Scientist: What is the target?

Colleague: It is a TNase-like domain-containing protein, possibly just one domain of it, and the binder is a nanobody. The structures and outcomes are all model predictions, untested by experiment.

Scientist: Here is the target sequence: MEPFCYRAKVVRVVDGDTIILDIDLGFDVVLRNQSVRLYKVDTPECRTRDLKEKAAGKLAKKVVDGFVEVGDSVVVKTKLDGKGKFGRLLGIIVTTDNHNINEYLVEHNYAVEYYGQSKTEVASKHEENYKRLADRGELEE

And the starting nanobody: DVQLQASGGGSVQAGGSLRLSCVASQNINIFFTLGWYRQVPGSQRERVALILPVSILYAGSVEGRFTISRDNAKNSIYLQMNNLKPEDSAVYYCRAFRDRHYWGQGTQVTVSS

A model of the two together, with the target as the first chain:
């Protein structure tokens, strides 16, 4: 039994770790325009003065945009524990052809897996990922 | 705006092969995400294959039998389909994404047993 898994429709990709979904709860109930943060995933910031971070953030968003189109169906497994004091939904998003977007972003250096480590460790991993993306020729000049 | 024109569909016996082609009206480069999708009447369109910057993804039902590829010099996307099965019968659509999604017209593939 897989609790907290819902069909959803993609409304918009906000950035590499945030997607707006219409979540189908069944019984003709749809939670519309829900902001879902990817669980245990930290992508670089798209809107920053740091040009390296901005480029990597735009790339992460583009990768997610390549996975899904507005109106596409996905499955979201929600992690309500993460909505603590700010009430954001956390989730794992899987495409209908069974690809886990959270895992893909981390595996291919578009994101850092976040499990509570220090800000310095997270920043260091983002630097490592940036170098790998540049070496692969994925960053626009 | 990018226009895509798909071709190469047809009828084939089970176990046969077909190669689909999709020509883009503009230069496609390494920054495009490219894909092939298929749809049987009355069902939702499903993804068959996807080219991402560092990987190629396939639906489990076609892995090992289908190969997606690109030829940037010819602005073309291909789907080589081997060992075709009747359940592969569908209308096939190519897709390109850079700033928005661009779709080709479908090409019919029919596999008879």
């Amino acid at each position: 039994m897989e609790p907290f898994c819902y069909r959803a429709k993609v409304v918009r990709v906000v950035d590499g770790d945030t997607i707006i979904l219409d979540i189908d709860l069944g019984f003709d109930v749809v939670l519309r325009n829900q902001s879902v943060r990817l669980y245990k995933v930290d992508t670089p910031e798209c809107r920053t003065r740091d040009l390296k971070e901005k480029a990597a953030g735009k790339l992460a968003k583009k990768v997610v945009d390549g996975f899904v189109e507005v109106g596409d169906s996905v499955v979201v497994k929600t992690k309500l524990d993460g909505k603590g004091k700010f009430g954001r939904l956390l989730g794992i998003i899987v495409t209908t052809d069974n690809h886990n977007i959270n895992e893909y972003l981390v595996e291919h250096n578009y994101a850092v897996e976040y499990y509570g480590q220090s800000k310095t460790e997270v920043a260091s991993k983002h630097e490592e990922n940036y170098k790998r993306l540049a070496d692969r020729g994925e960053l626009e000049e | 705006d990018v226009q895509l024109q798909a071709s190469g569909g047809g009828s084939v016996q089970a176990g046969g092969s077909l190669r689909l082609s999709c020509v883009a009206s503009q230069n496609i480069n390494i920054f495009f995400t490219l894909g092939w999708y298929r749809q049987v009447p009355g069902s939702q369109r499903e993804r068959v294959a996807l080219i991402l910057p560092v990987s190629i993804l396939y639906a489990g039902s076609v892995e090992g039998r289908f190969t997606i590829s690109r030829d940037n010099a010819k602005n073309s996307i291909y789907l080589q389909m081997n060992n075709l099965k009747p359940e592969d019968s569908a209308v096939y659509y190519c897709r390109a994404f850079r700033d928005r999604h661009y779709w080709g017209q479908g090409t019919q593939v029919t596999v008879s047993s």

Numbering sequentially along each chain, with no antibody scheme, where is the site?

Colleague: It spans the target's helical stretch from L59 to F67, helix residues Y104, H108 and R136, and nearby loops. The nanobody meets it with all three CDRs and some framework.

Scientist: What does L52N do in the binder's CDR2?

Colleague: It comes out far behind in the prediction. The leucine rests against target F67 and Y104, whereas the variant has no reliable docking arrangement. A polar amide probably suits those aromatic rings poorly.

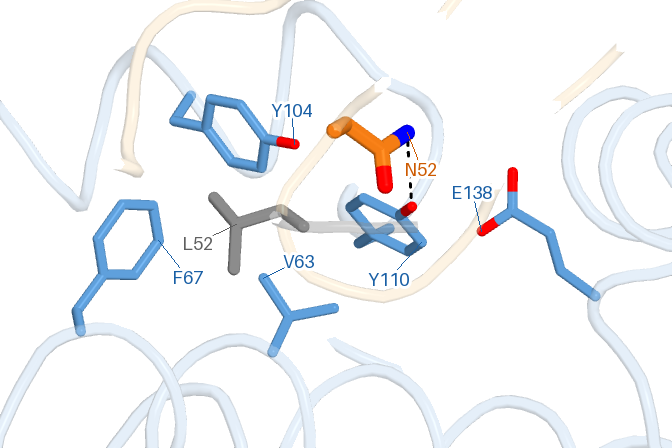
L52N near target F67 and Y104, with the old side chain gray, the new one orange and target residues blue. In every panel, a dashed line is a polar contact in that particular model; the text follows the consensus of the predictions, so the two can differ.

Scientist: And L52Y/S55E, both in CDR2?

Colleague: That underperforms badly in silico, with an uncertain placement. Besides replacing the leucine, it removes the serine that hydrogen-bonds to target Y104. Tyrosine's bulk or glutamate's charge could be responsible.

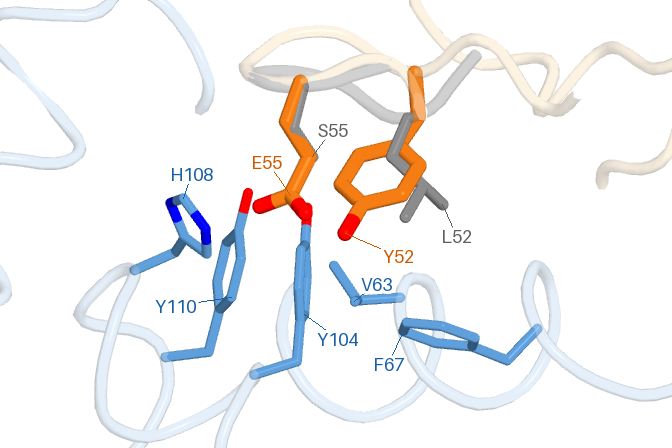
L52Y/S55E overlaid on the parent's pose, near target F67, Y104 and H108.

Scientist: How about L52G/V54D in the same loop?

Colleague: It is predicted to weaken binding greatly, and no clear complex emerges. Glycine leaves no side chain for target F67 and Y104, while aspartate replaces a valine lying against target H108 and R136. Their effects cannot be separated here.

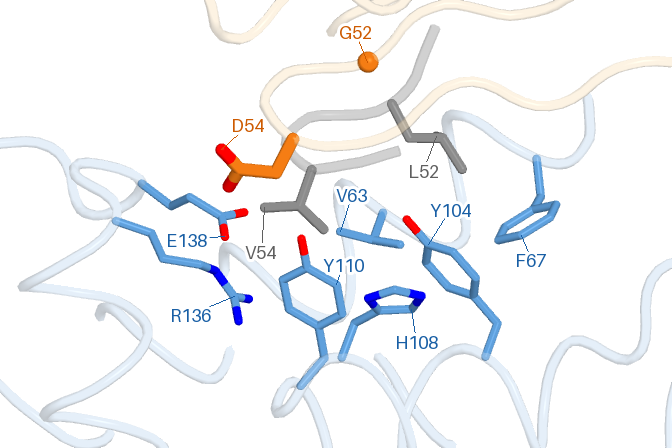
L52G/V54D overlaid on the parent's pose, near target F67, Y104, H108 and R136.

Scientist: What about V54N/L57Q, also in CDR2?

Colleague: The prediction puts it far behind, without a dependable pose. Binder L57 normally covers target F67 and H99, so turning both it and V54 into amides may sacrifice too much nonpolar contact.

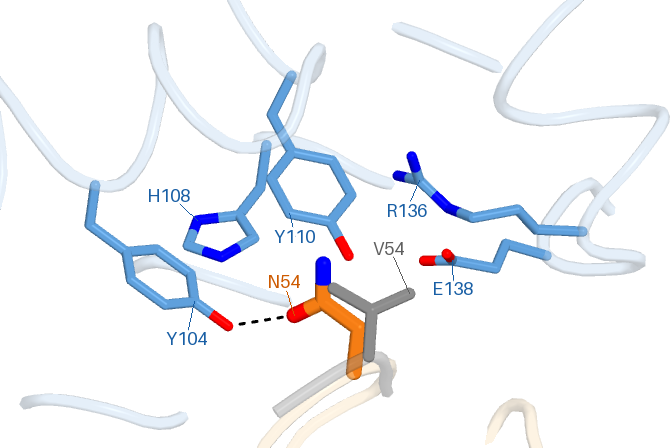
V54N beside target H108 and R136.

Scientist: What happens with I30R in CDR1?

Colleague: It comes out ahead in the prediction and becomes the parent sequence. The isoleucine only grazes target G137, and the arginine has no lasting partner. However, binder F31 loses its backbone hydrogen bond to target K62 and its contact with target E140, while binder F32 settles against target L59, K62 and V63. The benefit may therefore come from a rearranged loop.

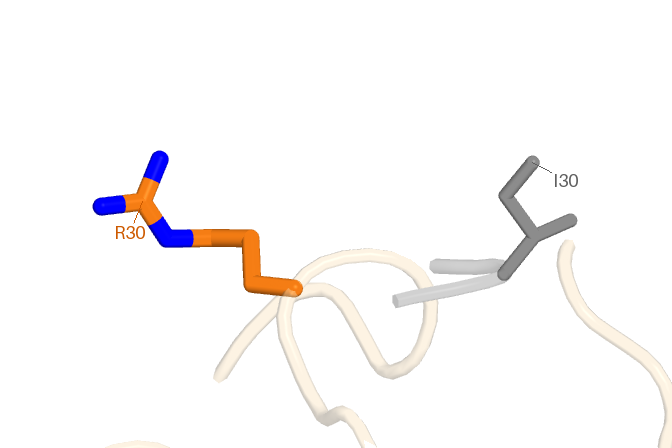
I30R with the old binder overlaid on the new pose and no target residue close enough to draw.

Scientist: And L52I/R95E, in CDR2 and CDR3?

Colleague: Predicted binding is much weaker, and the docking is unresolved. The variant reshapes the side chain facing target F67 and Y104 and reverses the charge of binder R95, which initially hydrogen-bonds to the backbone of target G66. Either could matter.

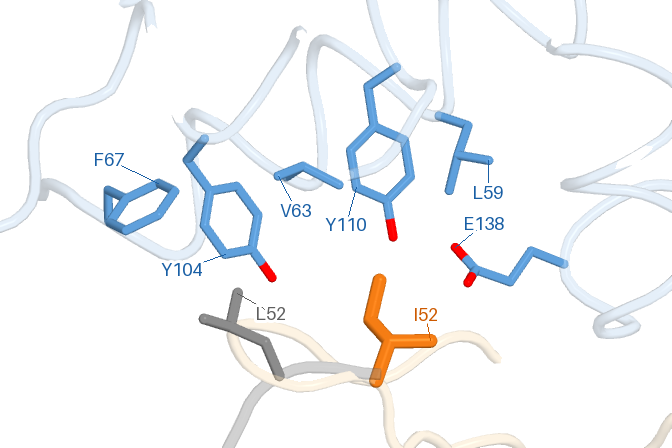
L52I near target F67 and Y104.

Scientist: What if the pair is L52I/Y58F, within CDR2?

Colleague: It underperforms by a wide margin in silico. Yet isoleucine still touches target F67 and Y104, binder position 58 keeps its backbone hydrogen bond to target H99, and binder S55 adds packing against target Y104. The contacts don't explain the drop.

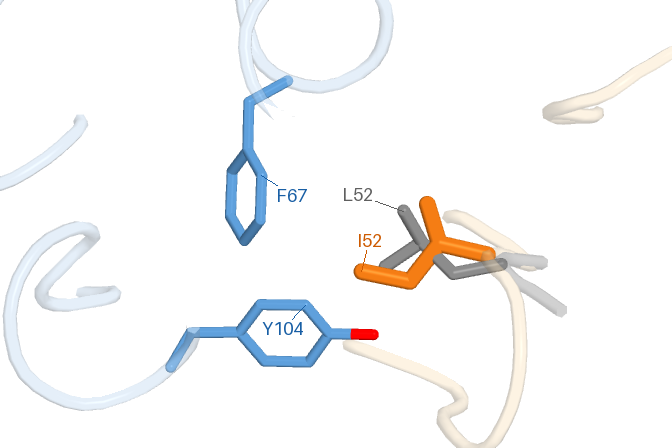
L52I beside target F67 and Y104.

Scientist: How does L50F/R98K fare, in CDR2 and CDR3?

Colleague: It is predicted to strengthen binding, so both mutations enter the parent sequence. Binder L50 by now only skims target G66, whereas phenylalanine reaches target F67. Lysine, like the arginine before it, just brushes target K62. The aromatic contact is a plausible cause, though it isn't isolated.

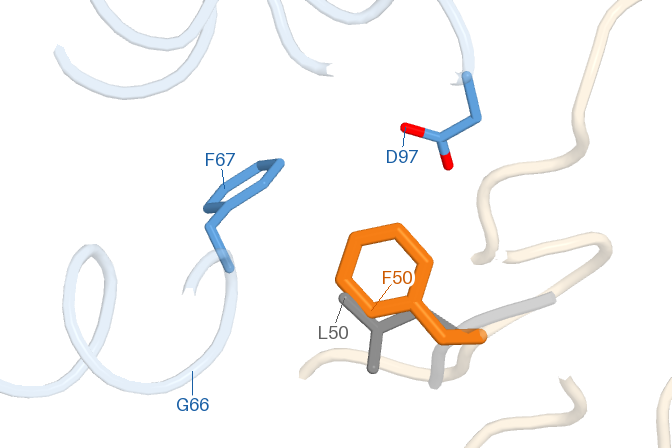
L50F with target G66, F67 and D97.

Scientist: And T33I/F50Y, in CDR1 and CDR2?

Colleague: That comes out behind in the prediction. Isoleucine sits against target G66 as threonine does. Tyrosine keeps target F67, reaches target H99 and hydrogen-bonds to target D97. Stripping water from those polar groups might cost more than the bond returns, or isoleucine may fit less well.

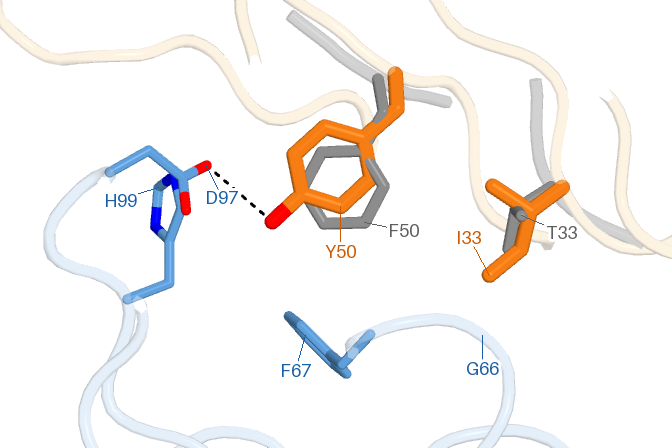
T33I/F50Y with target G66, F67, D97 and H99.

Scientist: What does F32E do in CDR1?

Colleague: It is predicted to weaken binding sharply. Glutamate forms a salt bridge with target K62 but gives up the ring's contacts with target L59 and V63. Binder F50 gains target H99, but binder R47, L57 and Y58 lose contacts with target D97, Y104 and H99, respectively. The charge pair apparently cannot replace hydrophobic packing.

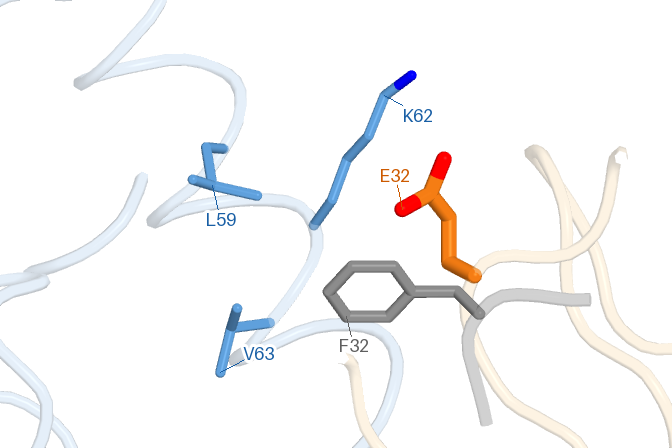
F32E beside target L59, K62 and V63.

Scientist: What about F50K/V54L in CDR2?

Colleague: In silico it underperforms heavily and finds no convincing placement. Lysine puts a charge where a ring meets target F67, and leucine adds bulk beside target H108 and R136. Either might disrupt the fit.

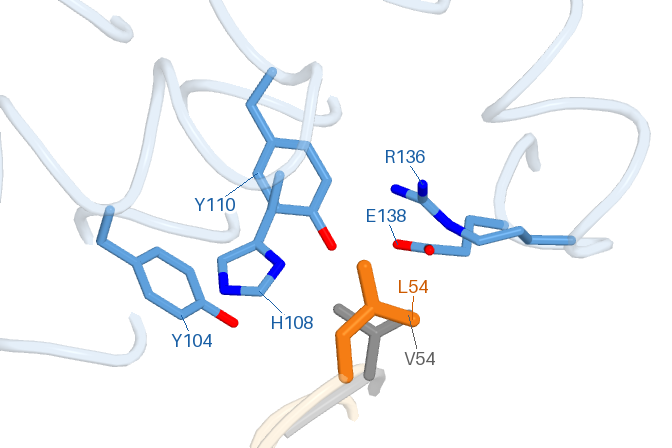
V54L near target H108 and R136.

Scientist: And F32Y/L57G, in CDR1 and CDR2?

Colleague: This falls far behind in the prediction, with its pose in doubt. Tyrosine adds a hydroxyl to the ring facing target L59 and V63. Glycine removes a side chain spanning target F67, H99 and Y104, which seems costly, though the blame may be shared.

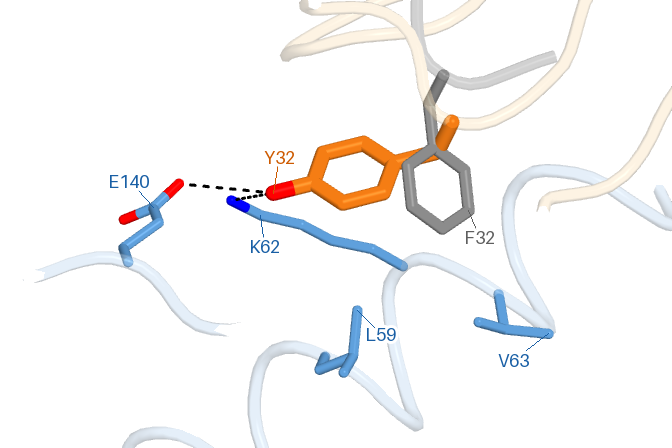
F32Y near target L59, K62 and V63.

Scientist: How does L52V/L57M do in CDR2?

Colleague: Binding is predicted to weaken considerably. Methionine keeps the leucine's partners, but the shorter valine touches target Y104 without reaching target F67. Binder V54 gains contact with target Y104, while binder S55 loses its hydrogen bond to it. Hydrophobicity alone seems insufficient without the matching shape.

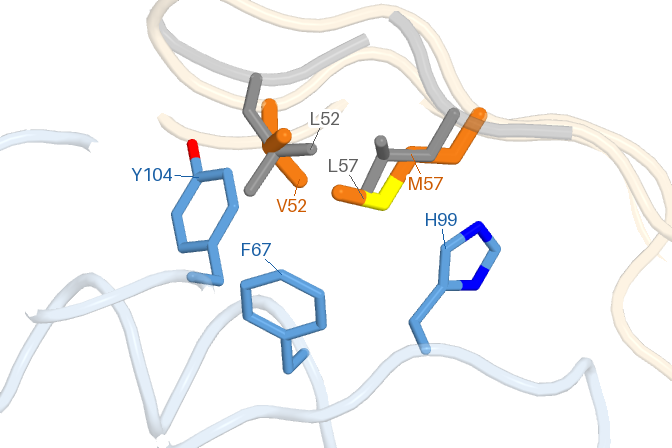
L52V/L57M with target F67, H99 and Y104.

Scientist: What about V54D/K98E, in CDR2 and CDR3?

Colleague: It outperforms the parent sequence in silico and takes its place. Where valine simply rests against target H108 and R136, aspartate hydrogen-bonds to the histidine and forms a salt bridge with the arginine, despite the like charge of target E138 nearby. Glutamate turns a glancing contact with target K62 into a salt bridge. Both plausibly help, and this suggests that glycine was the trouble in L52G/V54D, although the parent differed.

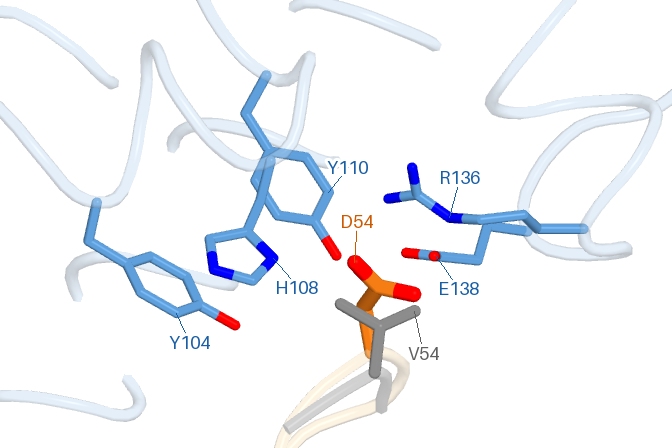
V54D with target H108, R136 and E138.

Scientist: And L57E/F97E, in CDR2 and CDR3?

Colleague: It comes out far behind in the prediction, with no trustworthy pose. One glutamate replaces the leucine over the target's aromatic patch, and the other replaces a ring lying on target D65 and G66. Lost packing and repulsion from that aspartate are both plausible.

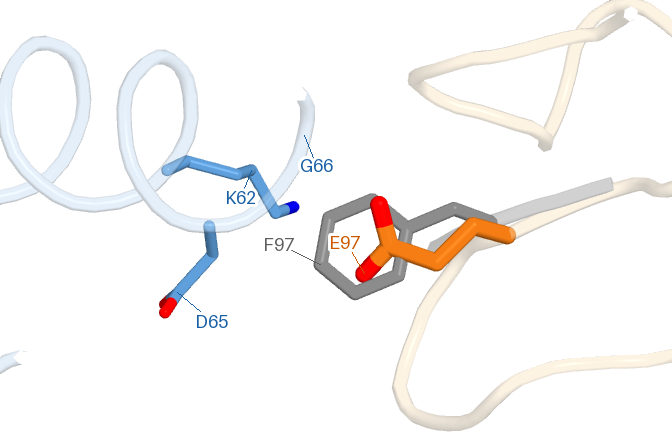
F97E overlaid on the parent's pose, near target K62, D65 and G66.

Scientist: How about Y58S/D99I, in those same loops?

Colleague: It underperforms in silico. Serine preserves the backbone hydrogen bond to target H99, and neither residue at binder position 99 touches the target consistently. The contacts leave this unexplained.

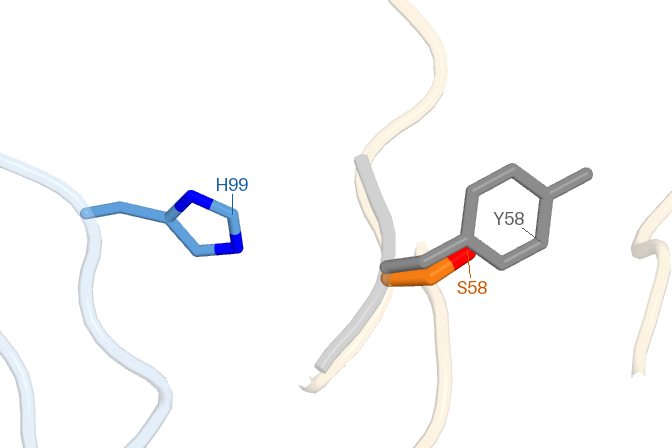
Y58S beside target H99.

Scientist: So which design is best overall?

Colleague: The one carrying I30R/L50F/V54D/R98E relative to the start. It comes out far ahead of the starting nanobody in the prediction, with a confidently modelled interface.

Its sequence is: DVQLQASGGGSVQAGGSLRLSCVASQNINRFFTLGWYRQVPGSQRERVAFILPDSILYAGSVEGRFTISRDNAKNSIYLQMNNLKPEDSAVYYCRAFEDRHYWGQGTQVTVSS

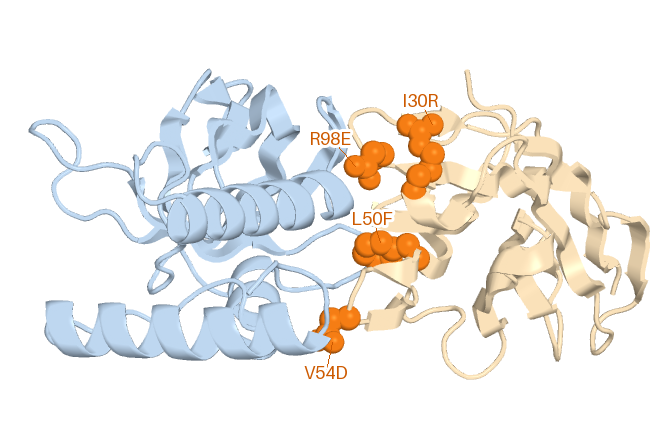
The whole final complex, with the target pale blue, the binder pale orange and side chains that differ from the start as orange spheres.

Scientist: What does this target want from a binder?

Colleague: The predictions favor a hydrophobic center, with binder F50, L52 and L57 around target F67 and Y104, and binder F32 against target L59 and V63, apparently helped by R30. At the edges they favor acidic residues at binder positions 54 and 98, facing target R136 and K62. Binder R47 pairs with target D97, binder S55 hydrogen-bonds to target Y104, and binder F97 covers target D65 and G66.

They disfavor charged, polar or much smaller side chains in that center. Every variant replacing binder L52 or L57 falls far behind, though only L52N isolates one of those positions. An added hydrogen bond or salt bridge looks worthwhile only where the hydrophobic packing stays intact.